Mutating a nanobody against a Streptomyces ankyrin repeat protein

The target is a Streptomyces ankyrin repeat domain-containing protein, possibly one domain of it: MDGGADIHQERNGLTLLHHAIDVEIDGHEQSGEPLHVDVTAYLLARGADPRRRSGGGTGISAEHMALMRGHWLATCLVEEWVRTHTEGEGCL

The starting binder is a nanobody, numbered sequentially along its chain: QVQLQESGGGLVQAGGSLRLSCAASGSISSINYMGWYRQAPGKEREQVAGIARNGLTLYADSVKGRFTISRDNDTVYLQMNSLKPEDTAVYYCAAESFDYYYGGRLYSYWGQGTQVTVSS

Predicted structure:
Amino acid sequence: MDGGADIHQERNGLTLLHHAIDVEIDGHEQSGEPLHVDVTAYLLARGADPRRRSGGGTGISAEHMALMRGHWLATCLVEEWVRTHTEGEGCL
Amino acid sequence: QVQLQESGGGLVQAGGSLRLSCAASGSISSINYMGWYRQAPGKEREQVAGIARNGLTLYADSVKGRFTISRDNDTVYLQMNSLKPEDTAVYYCAAESFDYYYGGRLYSYWGQGTQVTVSS
């Protein structure tokens, strides 16, 4: 995870953040276990940008994928992340 | 191969209501998400509201509490209450599918757009 690799590196045309969202929601859907968001949260804390489009700009962002997959925890988390990274200027 | 038919736009006074409808047909089994976008003159197209296959909804901050998206089978509705002049825009229905296993391709289908005009 942290060994000099680009946090936005892609495997199979998708970033680590995309894969985390997929694994989390897929696990919930297939096993019925409670949905969790810990891997997604970790990657955001490590600097992954959820607005970055995969596939060199031709794909979707992890933000968009979370919504499309119905990952309600990731959608809420990313929504708050975006608000705090786009409202950093004198919001009163 | 998805076709989207929009209806329900029009002219309304501020404070009024409109209900937009979008009926999807064609190869709809692969659609993960349907929603509404809008574009006012001179502005970029922005997401207004969306609904995923599992029922998860999302709203732009500017419309929360006033707009409600819902889905009945292959038709998505946008109930717009307490309309304001700044809601004036062309509203587009969109349907999207994402193929995780084939390189993460996004496929998007768009309606022709319906004009919503809110007079003060």

Every structure and binding outcome here is a computed prediction, with no measurement behind it.

Problem: Does Y100F, in the binder's CDR3, reduce predicted affinity for the target?

Solution: Yes, it reduces it. Y100 lies against target L14, H19, D22 and M65 and hydrogen-bonds to H19. Phenylalanine lacks the hydroxyl, which may matter beside these polar residues, but the candidate yields no reliable pose to inspect. The starting design remains the incumbent.

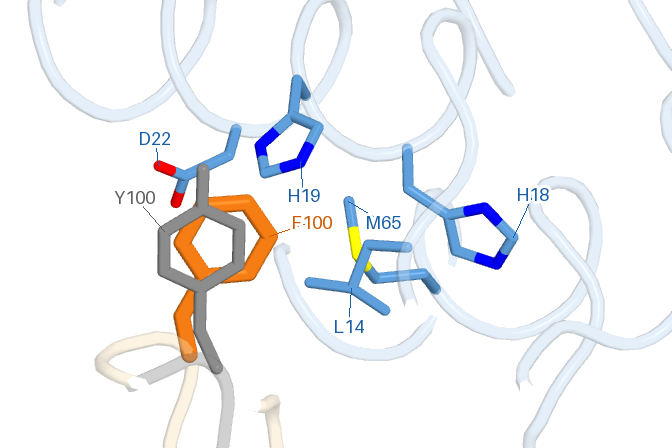
Y100F near target L14, H19, D22 and M65, with the old side chain gray, the new one orange and target residues blue. These views use one predicted model apiece and draw its polar contacts as dashes; a bond that most other predictions lack is treated as absent in the text.

Problem: If we make Y33H+F98V+G103I, do we lose predicted affinity?

Solution: Yes, it falls sharply. In the incumbent, CDR1's Y33 covers target L67 and M68, F98 covers target I60, M65 and M68, and G103 grazes target N12 and G13. Shrinking both aromatic side chains plausibly strips away hydrophobic contact, though without a dependable pose no single mutation can be blamed.

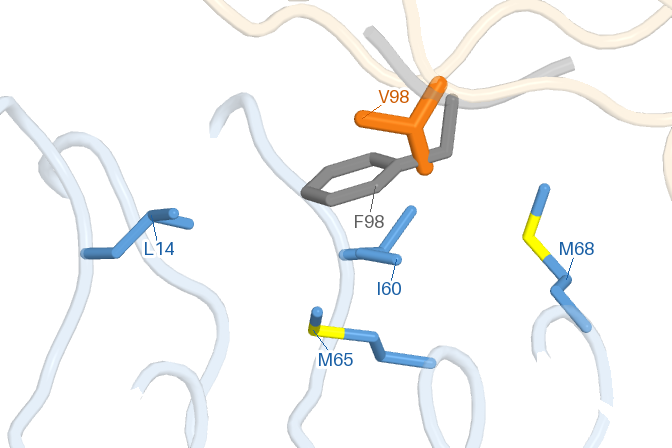
F98V, overlaid on the earlier pose, near target I60, M65 and M68.

Problem: Does F98Y+Y100N+G104A weaken the modelled interaction?

Solution: No, it tightens, and this candidate becomes the incumbent. Y98 keeps phenylalanine's contacts and adds target R69, while N100 has no persistent partner. A104 rests on target I60 and forms a backbone-to-backbone hydrogen bond with it, where glycine only skimmed the surface. Binder G103 also gains a backbone hydrogen bond to target S54, and binder L106 reaches target H64. The credit cannot yet be divided.

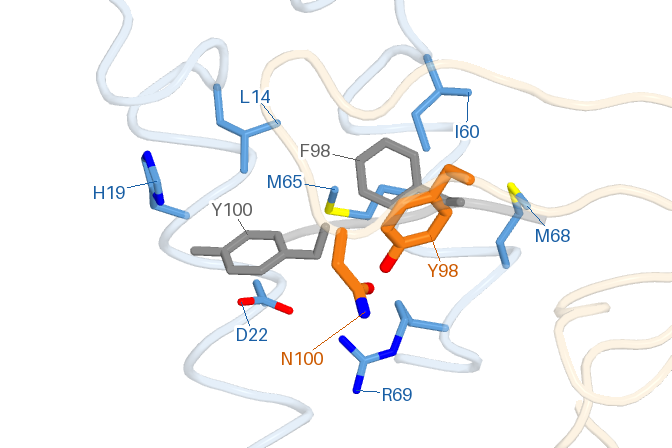
F98Y and Y100N near target L14, H19, D22, M65 and R69.

Problem: Is predicted binding enhanced by A104G?

Solution: No, it is diminished, so alanine stays. Position 104 loses both its packing and its hydrogen bond with target I60, the binder shifts, and the bond from G103 to target S54 disappears. Alanine probably helps by supplying a methyl group and restraining a loop that glycine leaves flexible.

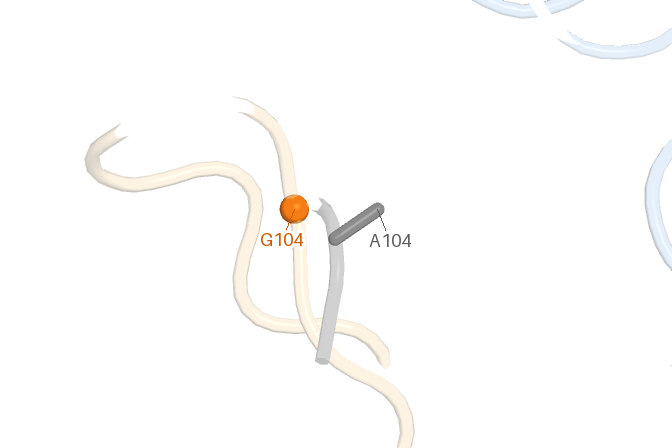
A104G, with the old binder overlaid on the new pose and no target residue near enough to draw.

Problem: Does L58N, in CDR2, reduce predicted affinity?

Solution: No, it raises it, and N58 joins the incumbent. Both side chains touch target L67, so the local contacts do not explain the gain. Elsewhere, binder N100 picks up a hydrogen bond to target D22.

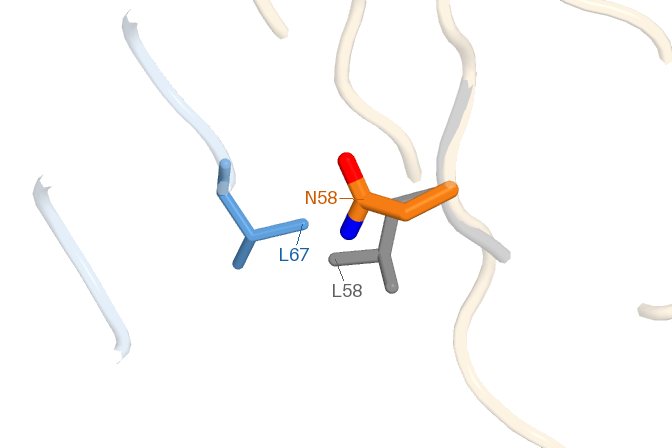
L58N beside target L67.

Problem: If we make L106S, in CDR3, do we lose predicted affinity?

Solution: Yes, it falls, and leucine is retained. L106 nestles against target I60, H64 and M68, whereas serine only brushes I60. A short polar side chain seems unable to cover this largely hydrophobic patch.

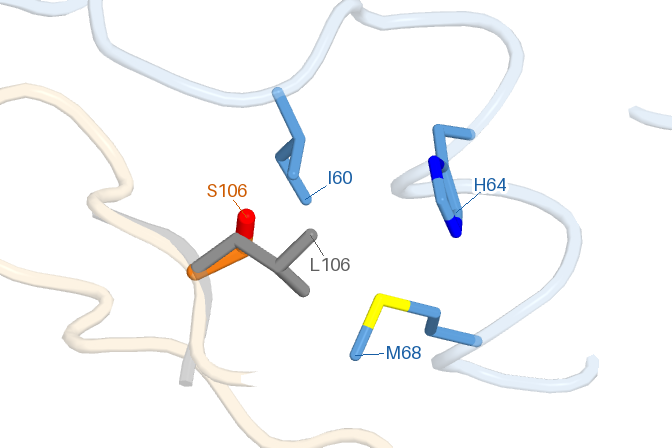
L106S near target I60, H64 and M68.

Problem: Does N54H, in CDR2, weaken the modelled interaction?

Solution: Yes, it weakens it greatly. N54 sits against target G70 and hydrogen-bonds to its backbone. Histidine still touches G70 but bonds instead to target E29 and the R69 backbone, while binder L106 loses target M68 and N100 loses target D22. The new bonds apparently cannot replace asparagine's compact fit, so N54 stays.

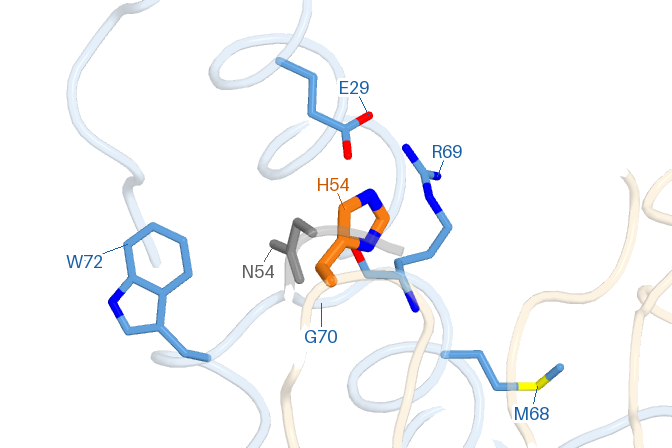
N54H near target E29, R69 and G70.

Problem: Is predicted binding enhanced by N32W+Y98H+L106Y?

Solution: No, it is diminished. In CDR1, W32 adds target R69 to the existing M68 contact. However, H98 keeps only target M68, Y106 keeps only target I60, and the hydrogen bonds from binder N100, G103 and A104 vanish. The CDR3 losses likely outweigh the added contact, although the three effects cannot be separated.

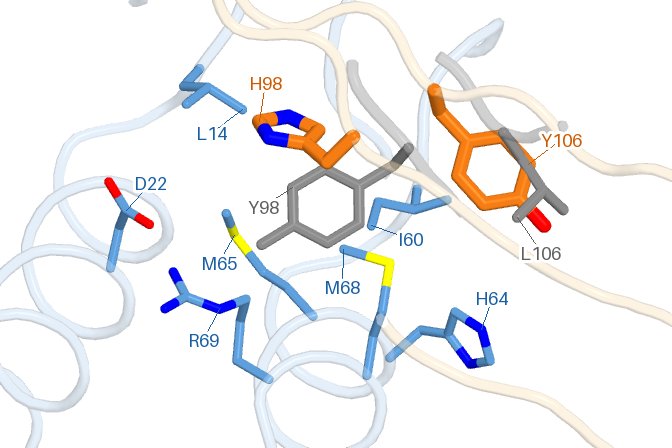
Y98H and L106Y near target I60, H64, M65 and M68.

Problem: Does G103D+A104G+R105I reduce predicted affinity?

Solution: Yes, it reduces it. None of the new residues holds a lasting contact, so the hydrogen bonds to target S54 and I60 go, along with R105's light touch on target G59. A104G is unfavorable alone and could account for the decline, leaving the other two mutations unjudged.

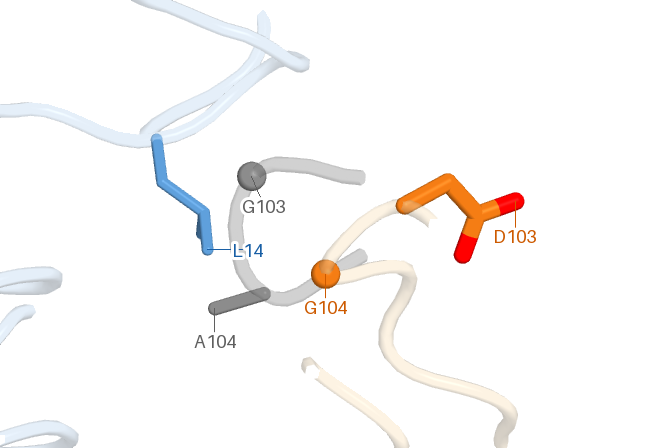
G103D and A104G near target L14, with the old binder overlaid on the new pose.

Problem: If we make Y98F, do we lose predicted affinity?

Solution: No, it is roughly kept, and the incumbent retains tyrosine. Either ring lies against target I60, M65, M68 and R69. This suggests that the aromatic ring does the work and the hydroxyl adds little.

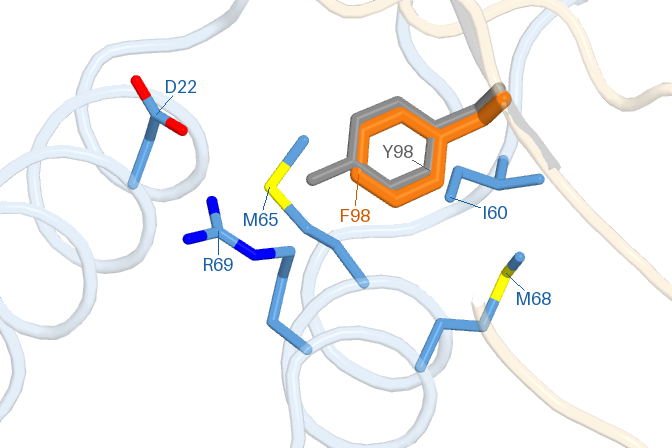
Y98F near target I60, M65, M68 and R69.

Problem: Does A104I weaken the modelled interaction?

Solution: Yes, severely. Isoleucine reaches target L14, H18 and M65 as well as I60, but the backbone hydrogen bond to I60 is gone. Binder Y98 also loses target I60 and M65, and binder N32 loses target M68. The branched side chain seems to crowd out its neighbors, so alanine stays.

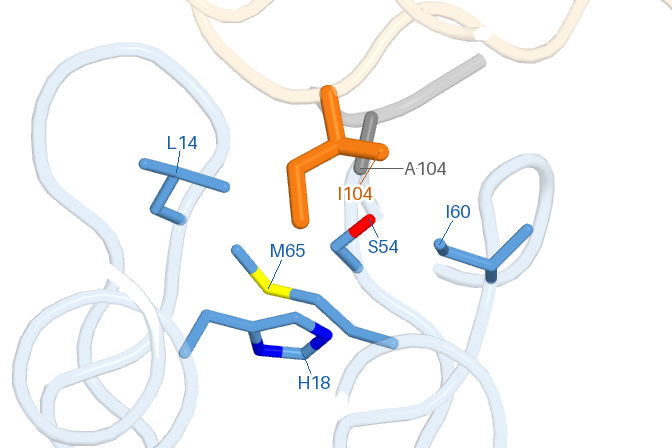
A104I near target L14, H18, I60 and M65.

Problem: Is predicted binding enhanced by N32L?

Solution: Yes, it is enhanced, and L32 enters the incumbent. Position 32 touches target M68 before and after. Leucine is close to asparagine in size but nonpolar, which presumably suits methionine better than an amide does.

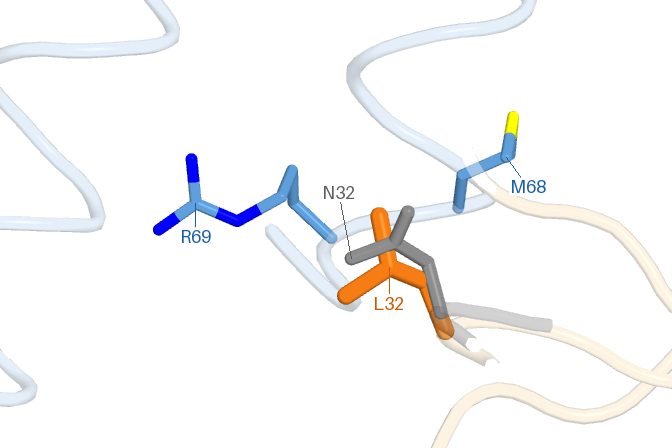
N32L near target M68 and R69.

Problem: Does L32V+Y98D+A104Q reduce predicted affinity?

Solution: Yes, by a wide margin. V32 still meets target M68, but D98 abandons the tyrosine's contacts, which in this incumbent include a hydrogen bond to target R69. Q104 trades target I60 for L14 and a bond to the N12 backbone, and the binder shifts. Either CDR3 mutation could be responsible.

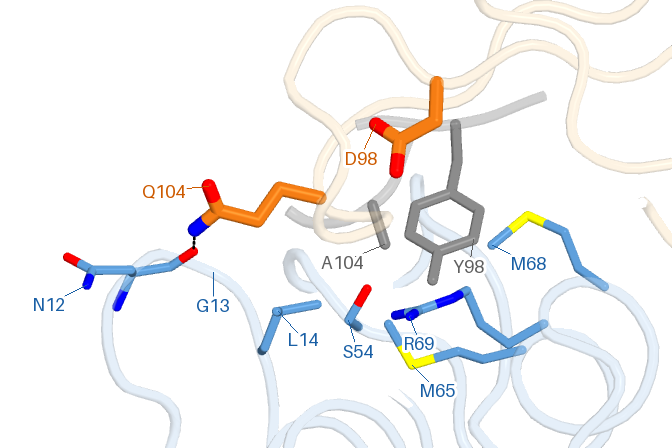
A104Q and Y98D near target N12, L14, M65 and M68.

Problem: If we make L32E+L56M+R105L, do we lose predicted affinity?

Solution: Yes, it drops steeply, and no trustworthy pose emerges. In the incumbent, L32 touches target M68, CDR2's L56 lies against target G70, W72 and T75, and R105 grazes target G59. A charge beside M68 is a plausible cause, but the other mutations may contribute.

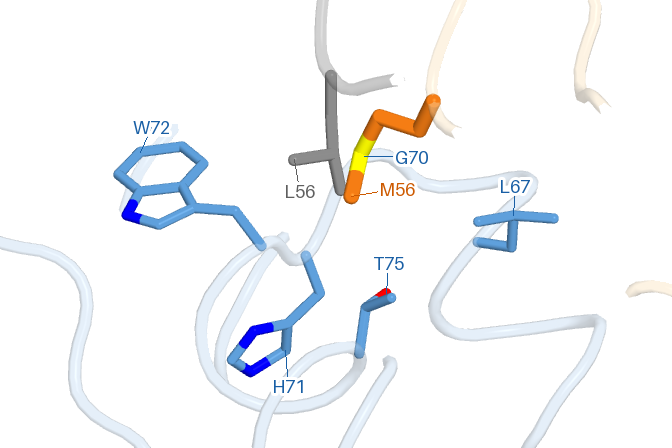
L56M near target G70, W72 and T75.

Problem: Does Y98D alone weaken the modelled interaction?

Solution: Yes, drastically. Aspartate holds none of target I60, M65, M68 or R69, the binder moves, and the backbone hydrogen bonds from G103 and A104 are lost. Even with an arginine nearby, a small charged group appears a poor substitute for a ring on this hydrophobic surface.

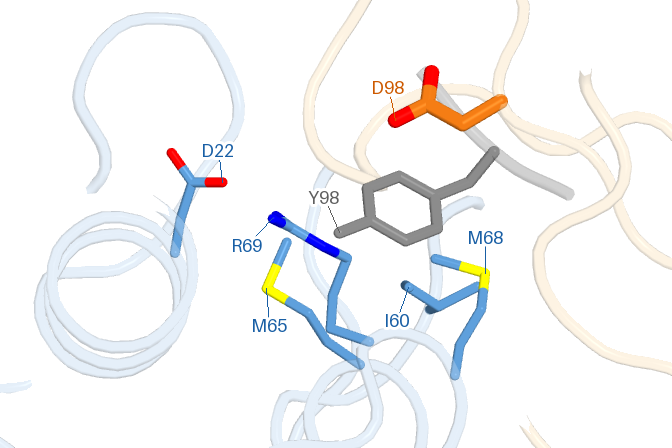
Y98D near target I60, M65, M68 and R69.

Problem: Is predicted binding enhanced by R105Q?

Solution: No, it is essentially unaltered, so arginine stays. Glutamine exchanges a glancing contact with target G59 for packing and a hydrogen bond with target T58. Binder Y102 gains target N12 and G13, while binder N100 loses target L14. These peripheral changes may simply balance out.

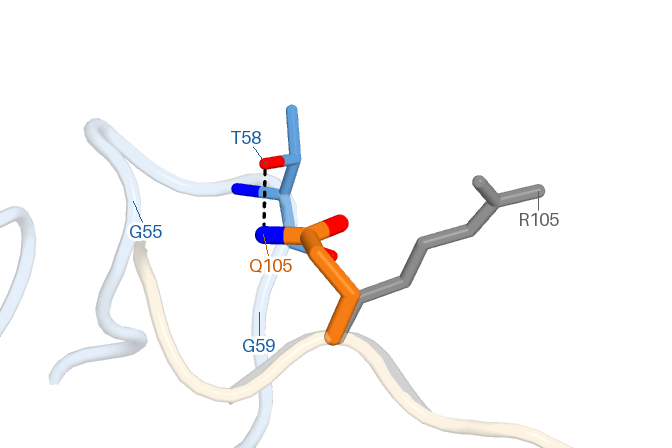
R105Q near target G55, T58 and G59.

The best design overall carries N32L+L58N+F98Y+Y100N+G104A. It is predicted to bind far better than the start, with moderate confidence in the modelled interface.

Its sequence is: QVQLQESGGGLVQAGGSLRLSCAASGSISSILYMGWYRQAPGKEREQVAGIARNGLTNYADSVKGRFTISRDNDTVYLQMNSLKPEDTAVYYCAAESYDNYYGARLYSYWGQGTQVTVSS

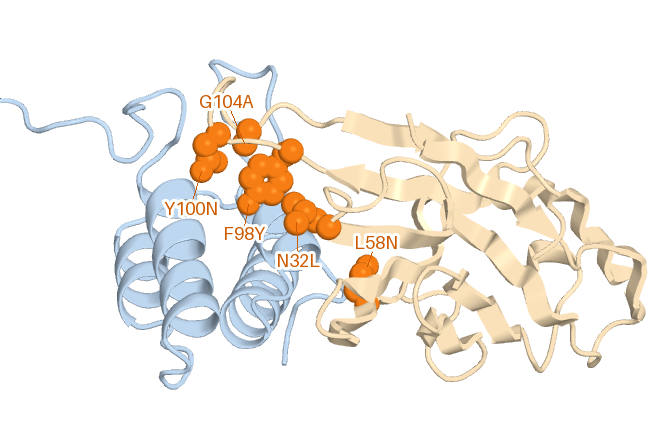
The final complex, with the target pale blue, the binder pale orange and side chains that differ from the start as orange spheres.

The predictions favor a binder that covers the target's I60, M65 and M68 patch with an aromatic ring at 98 and leucines at 32 and 106. They favor alanine at 104, whose backbone pairs with target I60, over both glycine and bulky isoleucine. In CDR2 they prefer asparagine at 54, bonded to the target's G70 backbone, and at 58, beside target L67. Binder Y33, L56, E96 and G103 also hold contacts, with E96 hydrogen-bonding to target H64, but none is tested alone. Position 105 accepts arginine or glutamine.

The predictions disfavor aspartate at 98, serine at 106, histidine at 54 and, in the starting design, phenylalanine at 100. They also warn against mutations that win new contacts at the expense of the central packing or the backbone hydrogen bonds.